Researcher: One proline, set in a helix just after a cysteine, catches the eye on this target, a sulfurtransferase TusA family protein from Neokomagataea. What does a binder need around it? Here are the two chains.
Target: MKENEIHTIDIRDKKCPMTTVYIRTKFDSIDAGDKLEIILKGHETRKNVQEMLRFIPCIVVKDFDVYMDDNSFSGLIEKE
Starting binder: SIAFMLALLNLSKNFVRAAMKAKSKKERRRIIREFKRKFRKIKKKFVSPKAVRRDVKEFEELMKETFAEIAAKKQ

Here is the predicted structure of the unmutated complex.
Amino acid sequence: MKENEIHTIDIRDKKCPMTTVYIRTKFDSIDAGDKLEIILKGHETRKNVQEMLRFIPCIVVKDFDVYMDDNSFSGLIEKE
Amino acid sequence: SIAFMLALLNLSKNFVRAAMKAKSKKERRRIIREFKRKFRKIKKKFVSPKAVRRDVKEFEELMKETFAEIAAKKQ
Repeated sequence: MKENEIHTIDIRDKKCPMTTVYIRTKFDSIDAGDKLEIILKGHETRKNVQEMLRFIPCIVVKDFDVYMDDNSFSGLIEKE
Repeated sequence: SIAFMLALLNLSKNFVRAAMKAKSKKERRRIIREFKRKFRKIKKKFVSPKAVRRDVKEFEELMKETFAEIAAKKQ
């Protein structure tokens, strides 16, 4: 039986619209049932990514919450 | 804009699908060239020429990294 994995993508140094491309490419490369932690920076990027996730076949396991004191946030999604 | 975001989501999905099927260095190079062209077209509709060039280069590096990750996973 295959064990599900938790992957991480850190996009704190990326800007829109490249954030969309980075997240989607990583999401499509992981297996169904795997989880993806997304680390991002800034309130605008957080809102844009939250909207984008509505169009991806994922379950939001943990909504974005404060990650570090650099205005960053971490969220966790699961692939279908 | 929503249209721009959806175009990029679809492009990324199609790239990964093609990348998963690639069997050779020649095929990987063809896919990179194809998706650079598609990405450039999308960006030209929505952003300045300078931003297009920078972002196309960044997308190319992401595609190369994605191929490396796929190869490592198959081990």

Modeller: That proline is the target's P17. In the starting model, F4 and L8 from the binder's helix 1 rest against it, and L8 also reaches the target's V21. Further along helix 1, M5 and L6 meet the target's F55, M5 and L9 meet M52, and L9 extends to T20, R24 and I56. S12 and K13 lie on the target's R24, V16 on T25 and D28, and M20 on S29. Helix 3 adds a polar edge, where the binder's E58 pairs with the target's K14 and Y22. These structures and rankings are all computed, not measured, so real binding could behave differently.

Researcher: The first step joins F15L + E58K. In the start, F15 only grazes the target's T25, while E58 forms a salt bridge with K14, a hydrogen bond with Y22 and a contact with M18. What happens when both change?

Modeller: The pair ranks worse than the start, so the start remains the current lead. The model gives no reliable placement for either new side chain. A likely reason is charge: K58 would put a positive group where the target already has the positive K14. F15L came along too, so the blame can't be assigned to one swap.

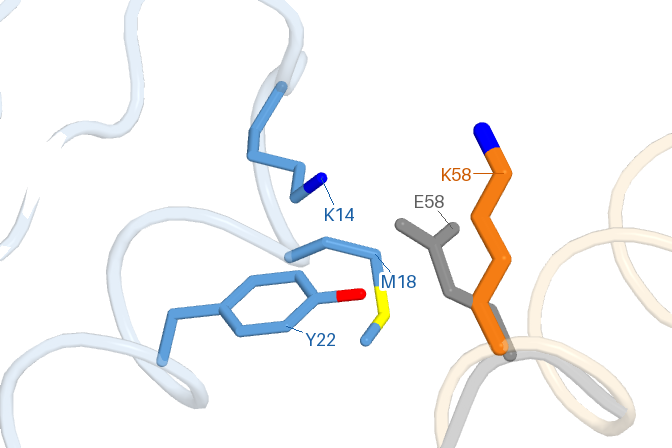
E58K in close-up, with the target's K14, M18 and Y22. These views use one predicted model apiece and draw its polar contacts as dashes; the text follows the consensus of the predictions, so the two can differ.

Researcher: Next, M20F + A51Q. M20, on helix 1, touches the target's S29; A51, on helix 3, has no steady contact. Does a ring at position 20 help?

Modeller: The double swap is a far better predicted binder and becomes the current lead. F20 still sits against S29, and Q51 still touches nothing steadily. The larger aromatic side chain may cover more of that end of the site, but the swaps were never separated, so A51Q could share the credit.

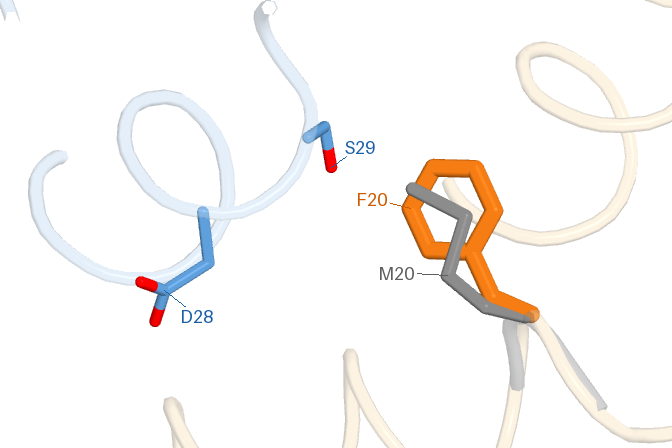
M20F in close-up, with the target's D28 and S29.

Researcher: Then F4M, alone, on that lead. F4 lies against P17. Does the proline prefer the ring or the thioether chain?

Modeller: F4M is computed to be favorable, a plain gain, and it is carried forward. M4 keeps the contact with P17, so the contact list doesn't explain the improvement. One inference is that methionine, flexible and still greasy, fits against the proline more easily than a rigid ring.

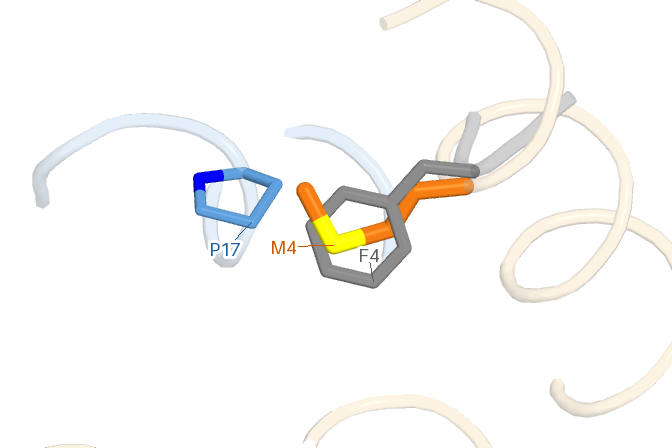
F4M in close-up, with the target's P17.

Researcher: Now L8F + F20H. L8 touches P17 and V21, and F20 touches S29. Can helix 1 take a ring at 8 and a more polar one at 20?

Modeller: The combination is predicted to destabilize the complex strongly, and the lead stands. F8 holds on to P17 and V21, but H20 has no steady contact with the target. The binder's K13 also loses D28, while its K43 picks up P17. Histidine is more polar than phenylalanine, which may weaken the hold near S29; the cost of the bulkier F8 can't be told apart from that.

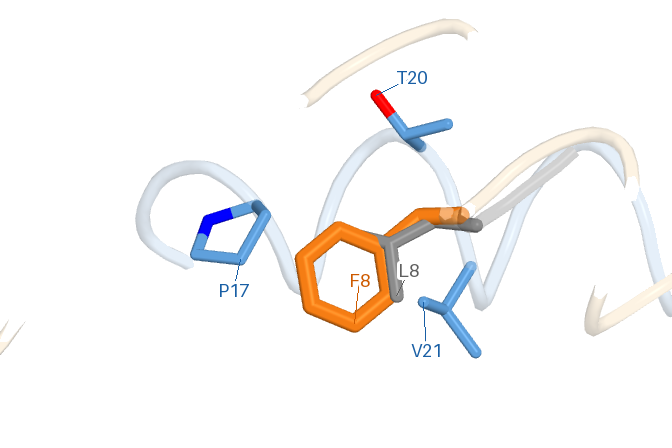
L8F in close-up, with the target's P17, T20 and V21.

Researcher: L9F comes by itself. L9 spans the target's T20, R24, M52 and I56. Would a larger side chain fill that pocket better?

Modeller: It ranks far worse, and L9 stays. F9 keeps R24, M52 and I56 and adds F55, but it gives up T20, and K13 again loses D28. The added bulk probably disturbs a site that leucine already fills, since one more greasy contact doesn't rescue the design.

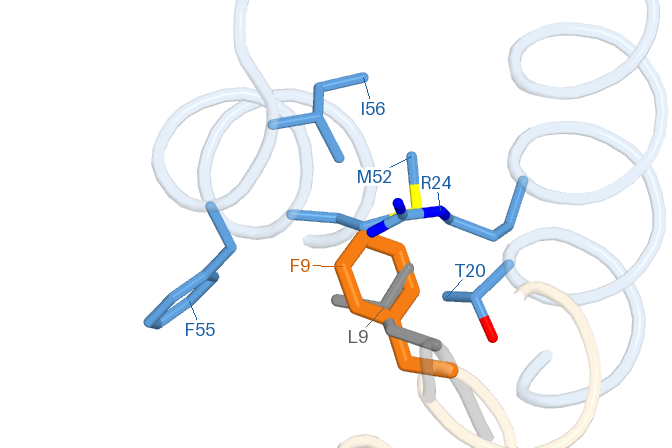
L9F in close-up, with the target's T20, R24, M52, F55 and I56.

Researcher: The next step is M5F + K73L. M5 meets the target's M52 and F55. K73, on helix 3, hydrogen-bonds to the backbone of S29 and forms a salt bridge with D31. Are both replaceable?

Modeller: Together they make a much poorer predicted binder, so neither is kept. F5 swings to the target's C16, P17 and N48, leaving M52 and F55. L73 merely brushes S29, and K13 loses D28. Leucine has no charge to offer D31, which likely contributes, but the displaced F5 may matter as much.

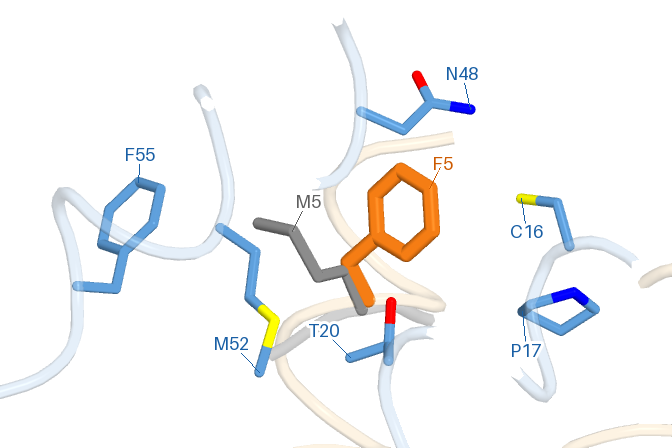
M5F in close-up, with the target's C16, P17, T20, N48, M52 and F55.

Researcher: Three swaps at once now: L8S + S12D + F39Y. L8 covers P17 and V21, S12 lies on R24, and F39, on helix 2, covers the target's M18. How does the lead take it?

Modeller: Badly: the trio is computed to be highly unfavorable, and the lead is unchanged. The model doesn't place any of the three new side chains with confidence, so their contacts can't be read. Serine is small and polar where L8 was greasy, a plausible source of loss, though the step doesn't single it out.

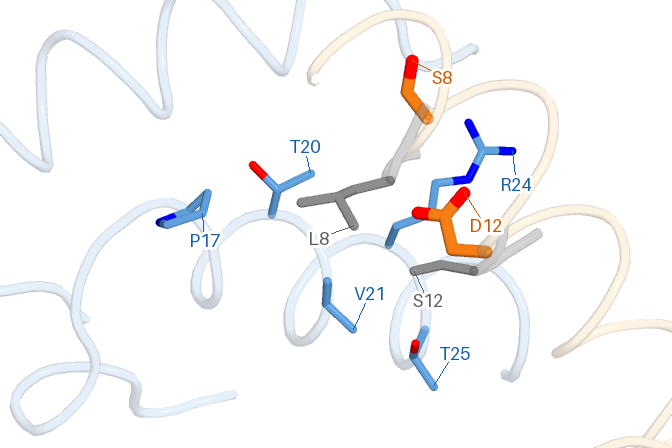
L8S and S12D in close-up, laid onto the earlier design's pose, with the target's P17, T20, V21, R24 and T25.

Researcher: K13R + V56T + F67I follows. K13 touches R24 and D28 on the target; V56 and F67, both on helix 3, have no steady contact. Does the set change the ranking?

Modeller: It ranks better, and all three swaps join the lead. R13 keeps both R24 and D28, and T56 and I67 remain without steady contacts. Arginine preserves the positive charge facing D28, which suits that acidic residue, but the gain belongs to the set and could come from any member.

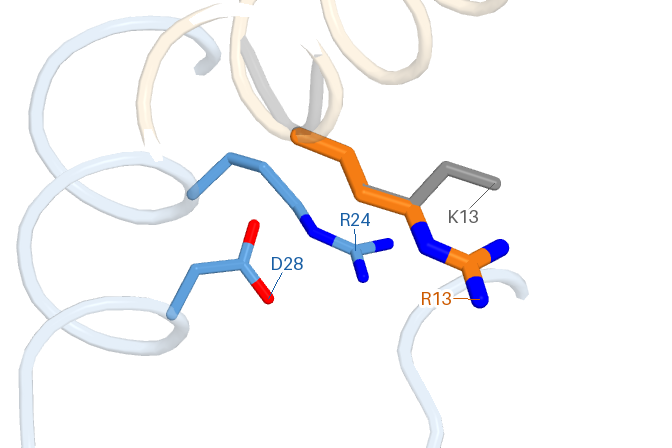
K13R in close-up, with the target's R24 and D28.

Researcher: S48M is in a loop of the binder, and S48 has no steady target contact. Does it matter what sits there?

Modeller: In the predictions, it does: this swap ranks far worse and is dropped. M48 doesn't reach the target either, so the contacts offer no explanation. An exposed greasy side chain could upset the loop, but that is only a guess.

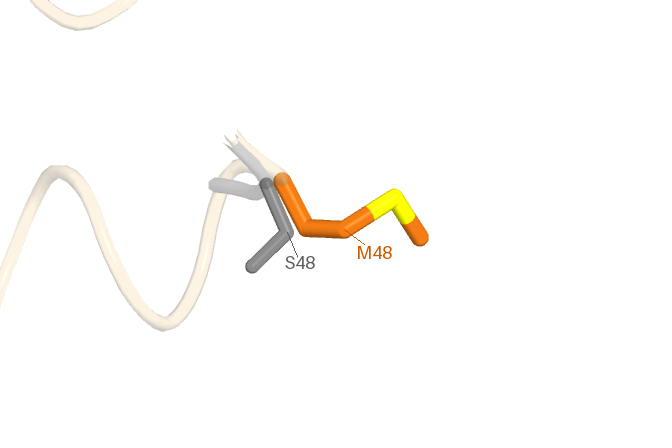
S48M in close-up, with no target residue near enough to draw.

Researcher: Take S12V + K26R. S12 lies on R24, and K26, on helix 2, has no steady contact. Is a greasier residue welcome at 12?

Modeller: The ranking hardly moves, and the lead stays as it was. V12 keeps R24 and adds V21 and T25, and the binder's L62 gains T25, but R13 lets go of D28. Gains in greasy contact may be offset by that loss.

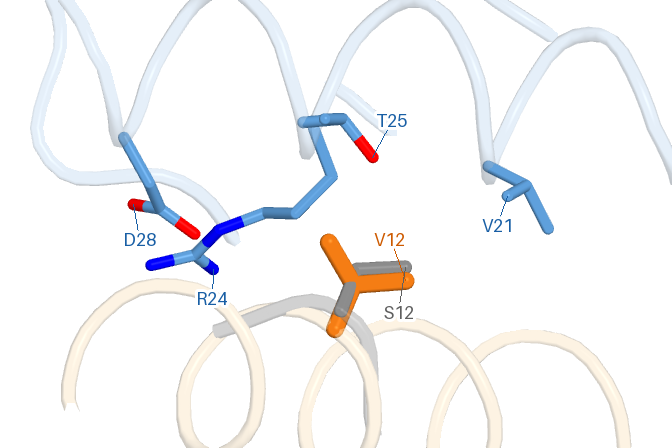
S12V in close-up, with the target's V21, R24, T25 and D28.

Researcher: S48M returns, this time with K74Q. Neither S48 nor K74, near the end of helix 3, has a steady contact. Does the partner change the picture?

Modeller: The pair still ranks worse than the lead, though by less than S48M alone. Neither new residue touches the target steadily. K74Q might soften the penalty, but nothing in the contacts shows how.

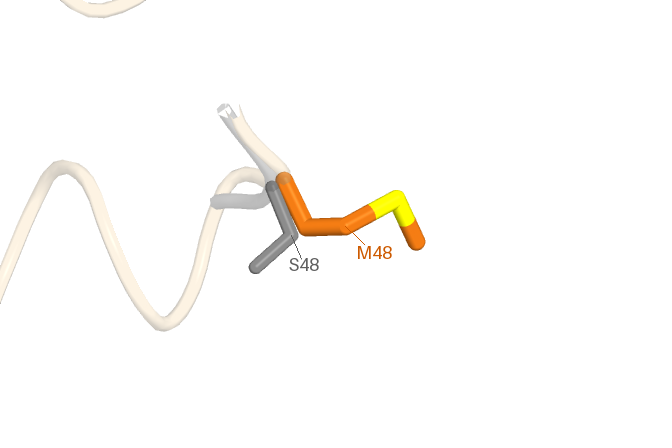
S48M in close-up, from the step with K74Q, with no target residue near enough to draw.

Researcher: S12V again, now with K44R. S12 has its contact with R24; K44, on helix 2, has none that is steady. Any different?

Modeller: No real change in predicted binding, so the lead holds. V12 again touches V21, R24 and T25, L62 again gains T25, and this time R13 keeps D28. Losing D28 therefore can't be the whole reason that S12V brings no gain.

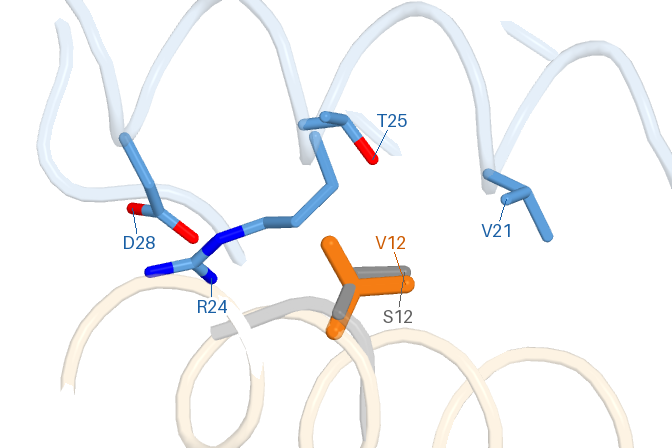
S12V in close-up, from the step with K44R, with the target's V21, R24, T25 and D28.

Researcher: And N10R + S12V + F35H? S12 touches R24, while N10 on helix 1 and F35 on helix 2 lack steady contacts.

Modeller: This one is level with the lead and isn't adopted. V12 and L62 make the same new contacts as before, R13 drops D28, and R10 and H35 stay clear of the target. The extra contacts again bring no visible benefit.

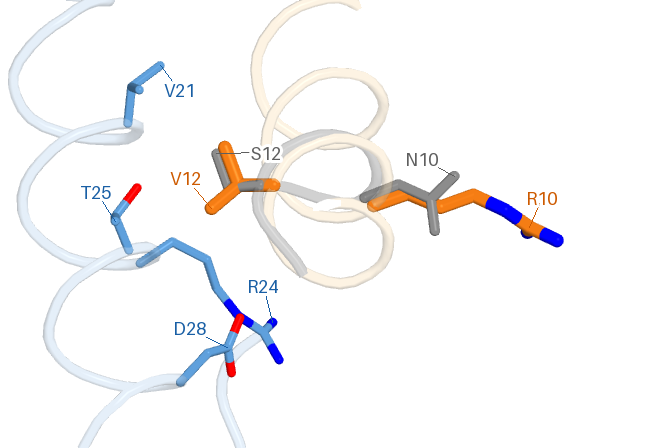
S12V and N10R in close-up, with the target's V21, R24, T25 and D28.

Researcher: What about S12V + E27Q? S12 is on R24, and E27, on helix 2, touches nothing steadily.

Modeller: Neither better nor worse, so the lead remains. V12 spans V21, R24 and T25, and Q27 makes no steady contact. Valine looks tolerated here rather than needed.

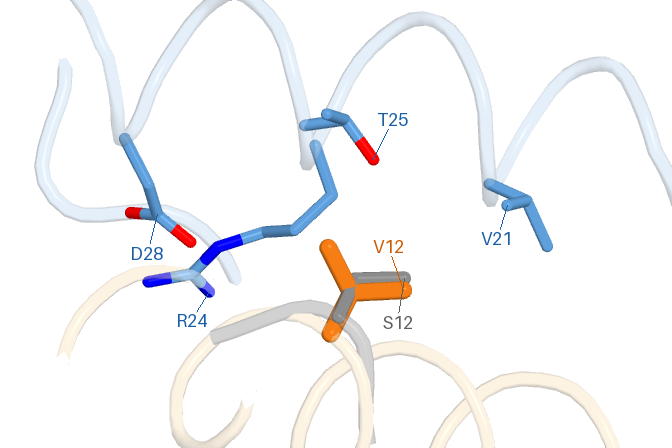
S12V in close-up, from the step with E27Q, with the target's V21, R24, T25 and D28.

Researcher: E27Q alone, then. It removes a negative charge from a residue without a steady target contact.

Modeller: The predicted effect is neutral, and E27 stays. Q27 has no steady contact either, so the lost charge probably has little to act on.

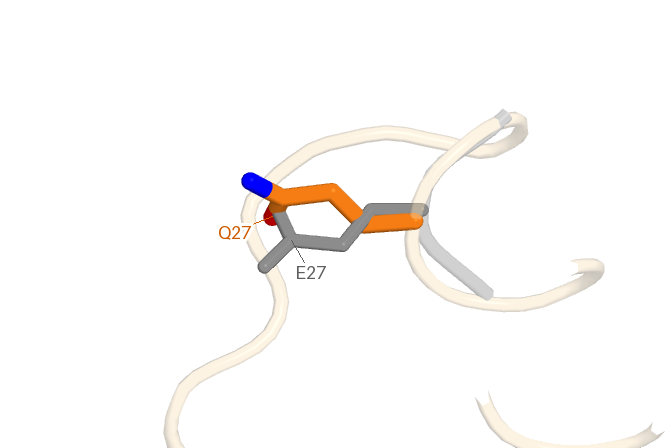
E27Q in close-up, with no target residue near enough to draw.

Researcher: E65K reverses a charge on helix 3, again at a residue without a steady contact. Does that register?

Modeller: Barely, if at all; it ranks about even with the lead, which is kept. K65 doesn't engage the target, which likely explains the small effect.

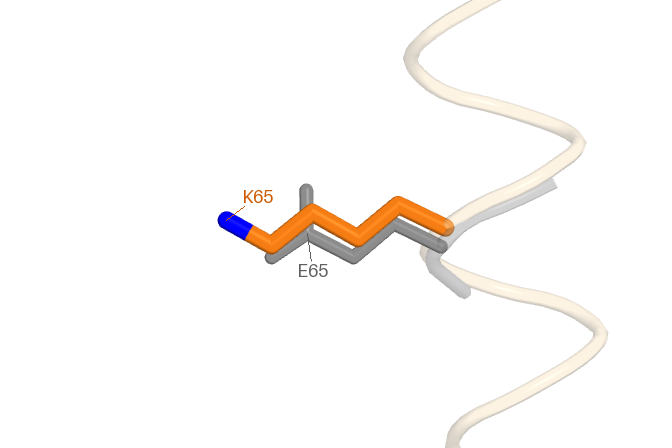
E65K in close-up, with no target residue near enough to draw.

Researcher: So which design is best overall, and what does it carry?

Modeller: The lead set by K13R + V56T + F67I, which also holds M20F, A51Q and F4M. It ranks far better than the start, with a confidently predicted interface.
Final binder: SIAMMLALLNLSRNFVRAAFKAKSKKERRRIIREFKRKFRKIKKKFVSPKQVRRDTKEFEELMKETIAEIAAKKQ

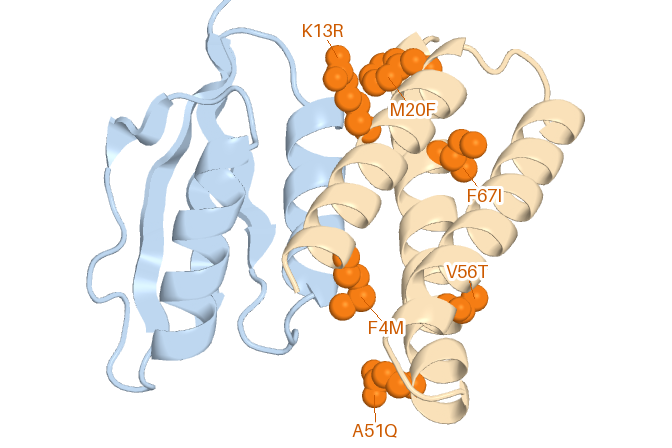
The whole final complex, target in pale blue and binder in pale orange, with the side chains that differ from the start as orange spheres.

Researcher: What, then, does this target want from a binder?

Modeller: The predictions favor a greasy helix 1 with carefully sized side chains. Methionine at 4 suits P17, and leucine at 9 suits the patch of T20, R24, M52 and I56, where phenylalanine fares far worse. Keeping leucine at 8 and methionine at 5 is the safer choice, though their replacements were only tried in company. Phenylalanine at 20 looks good beside S29, with the same caution. Position 12 accepts serine or valine equally.

For charge, a positive residue at 13 suits D28, E58 suits K14 and Y22, and K73 suits the backbone of S29; the evidence for the last two comes from joint swaps. What to avoid is a ring at 9, probably a positive charge at 58, and methionine at 48, which is penalized both times without touching the target. A residue's distance from the interface doesn't guarantee that it is free to change.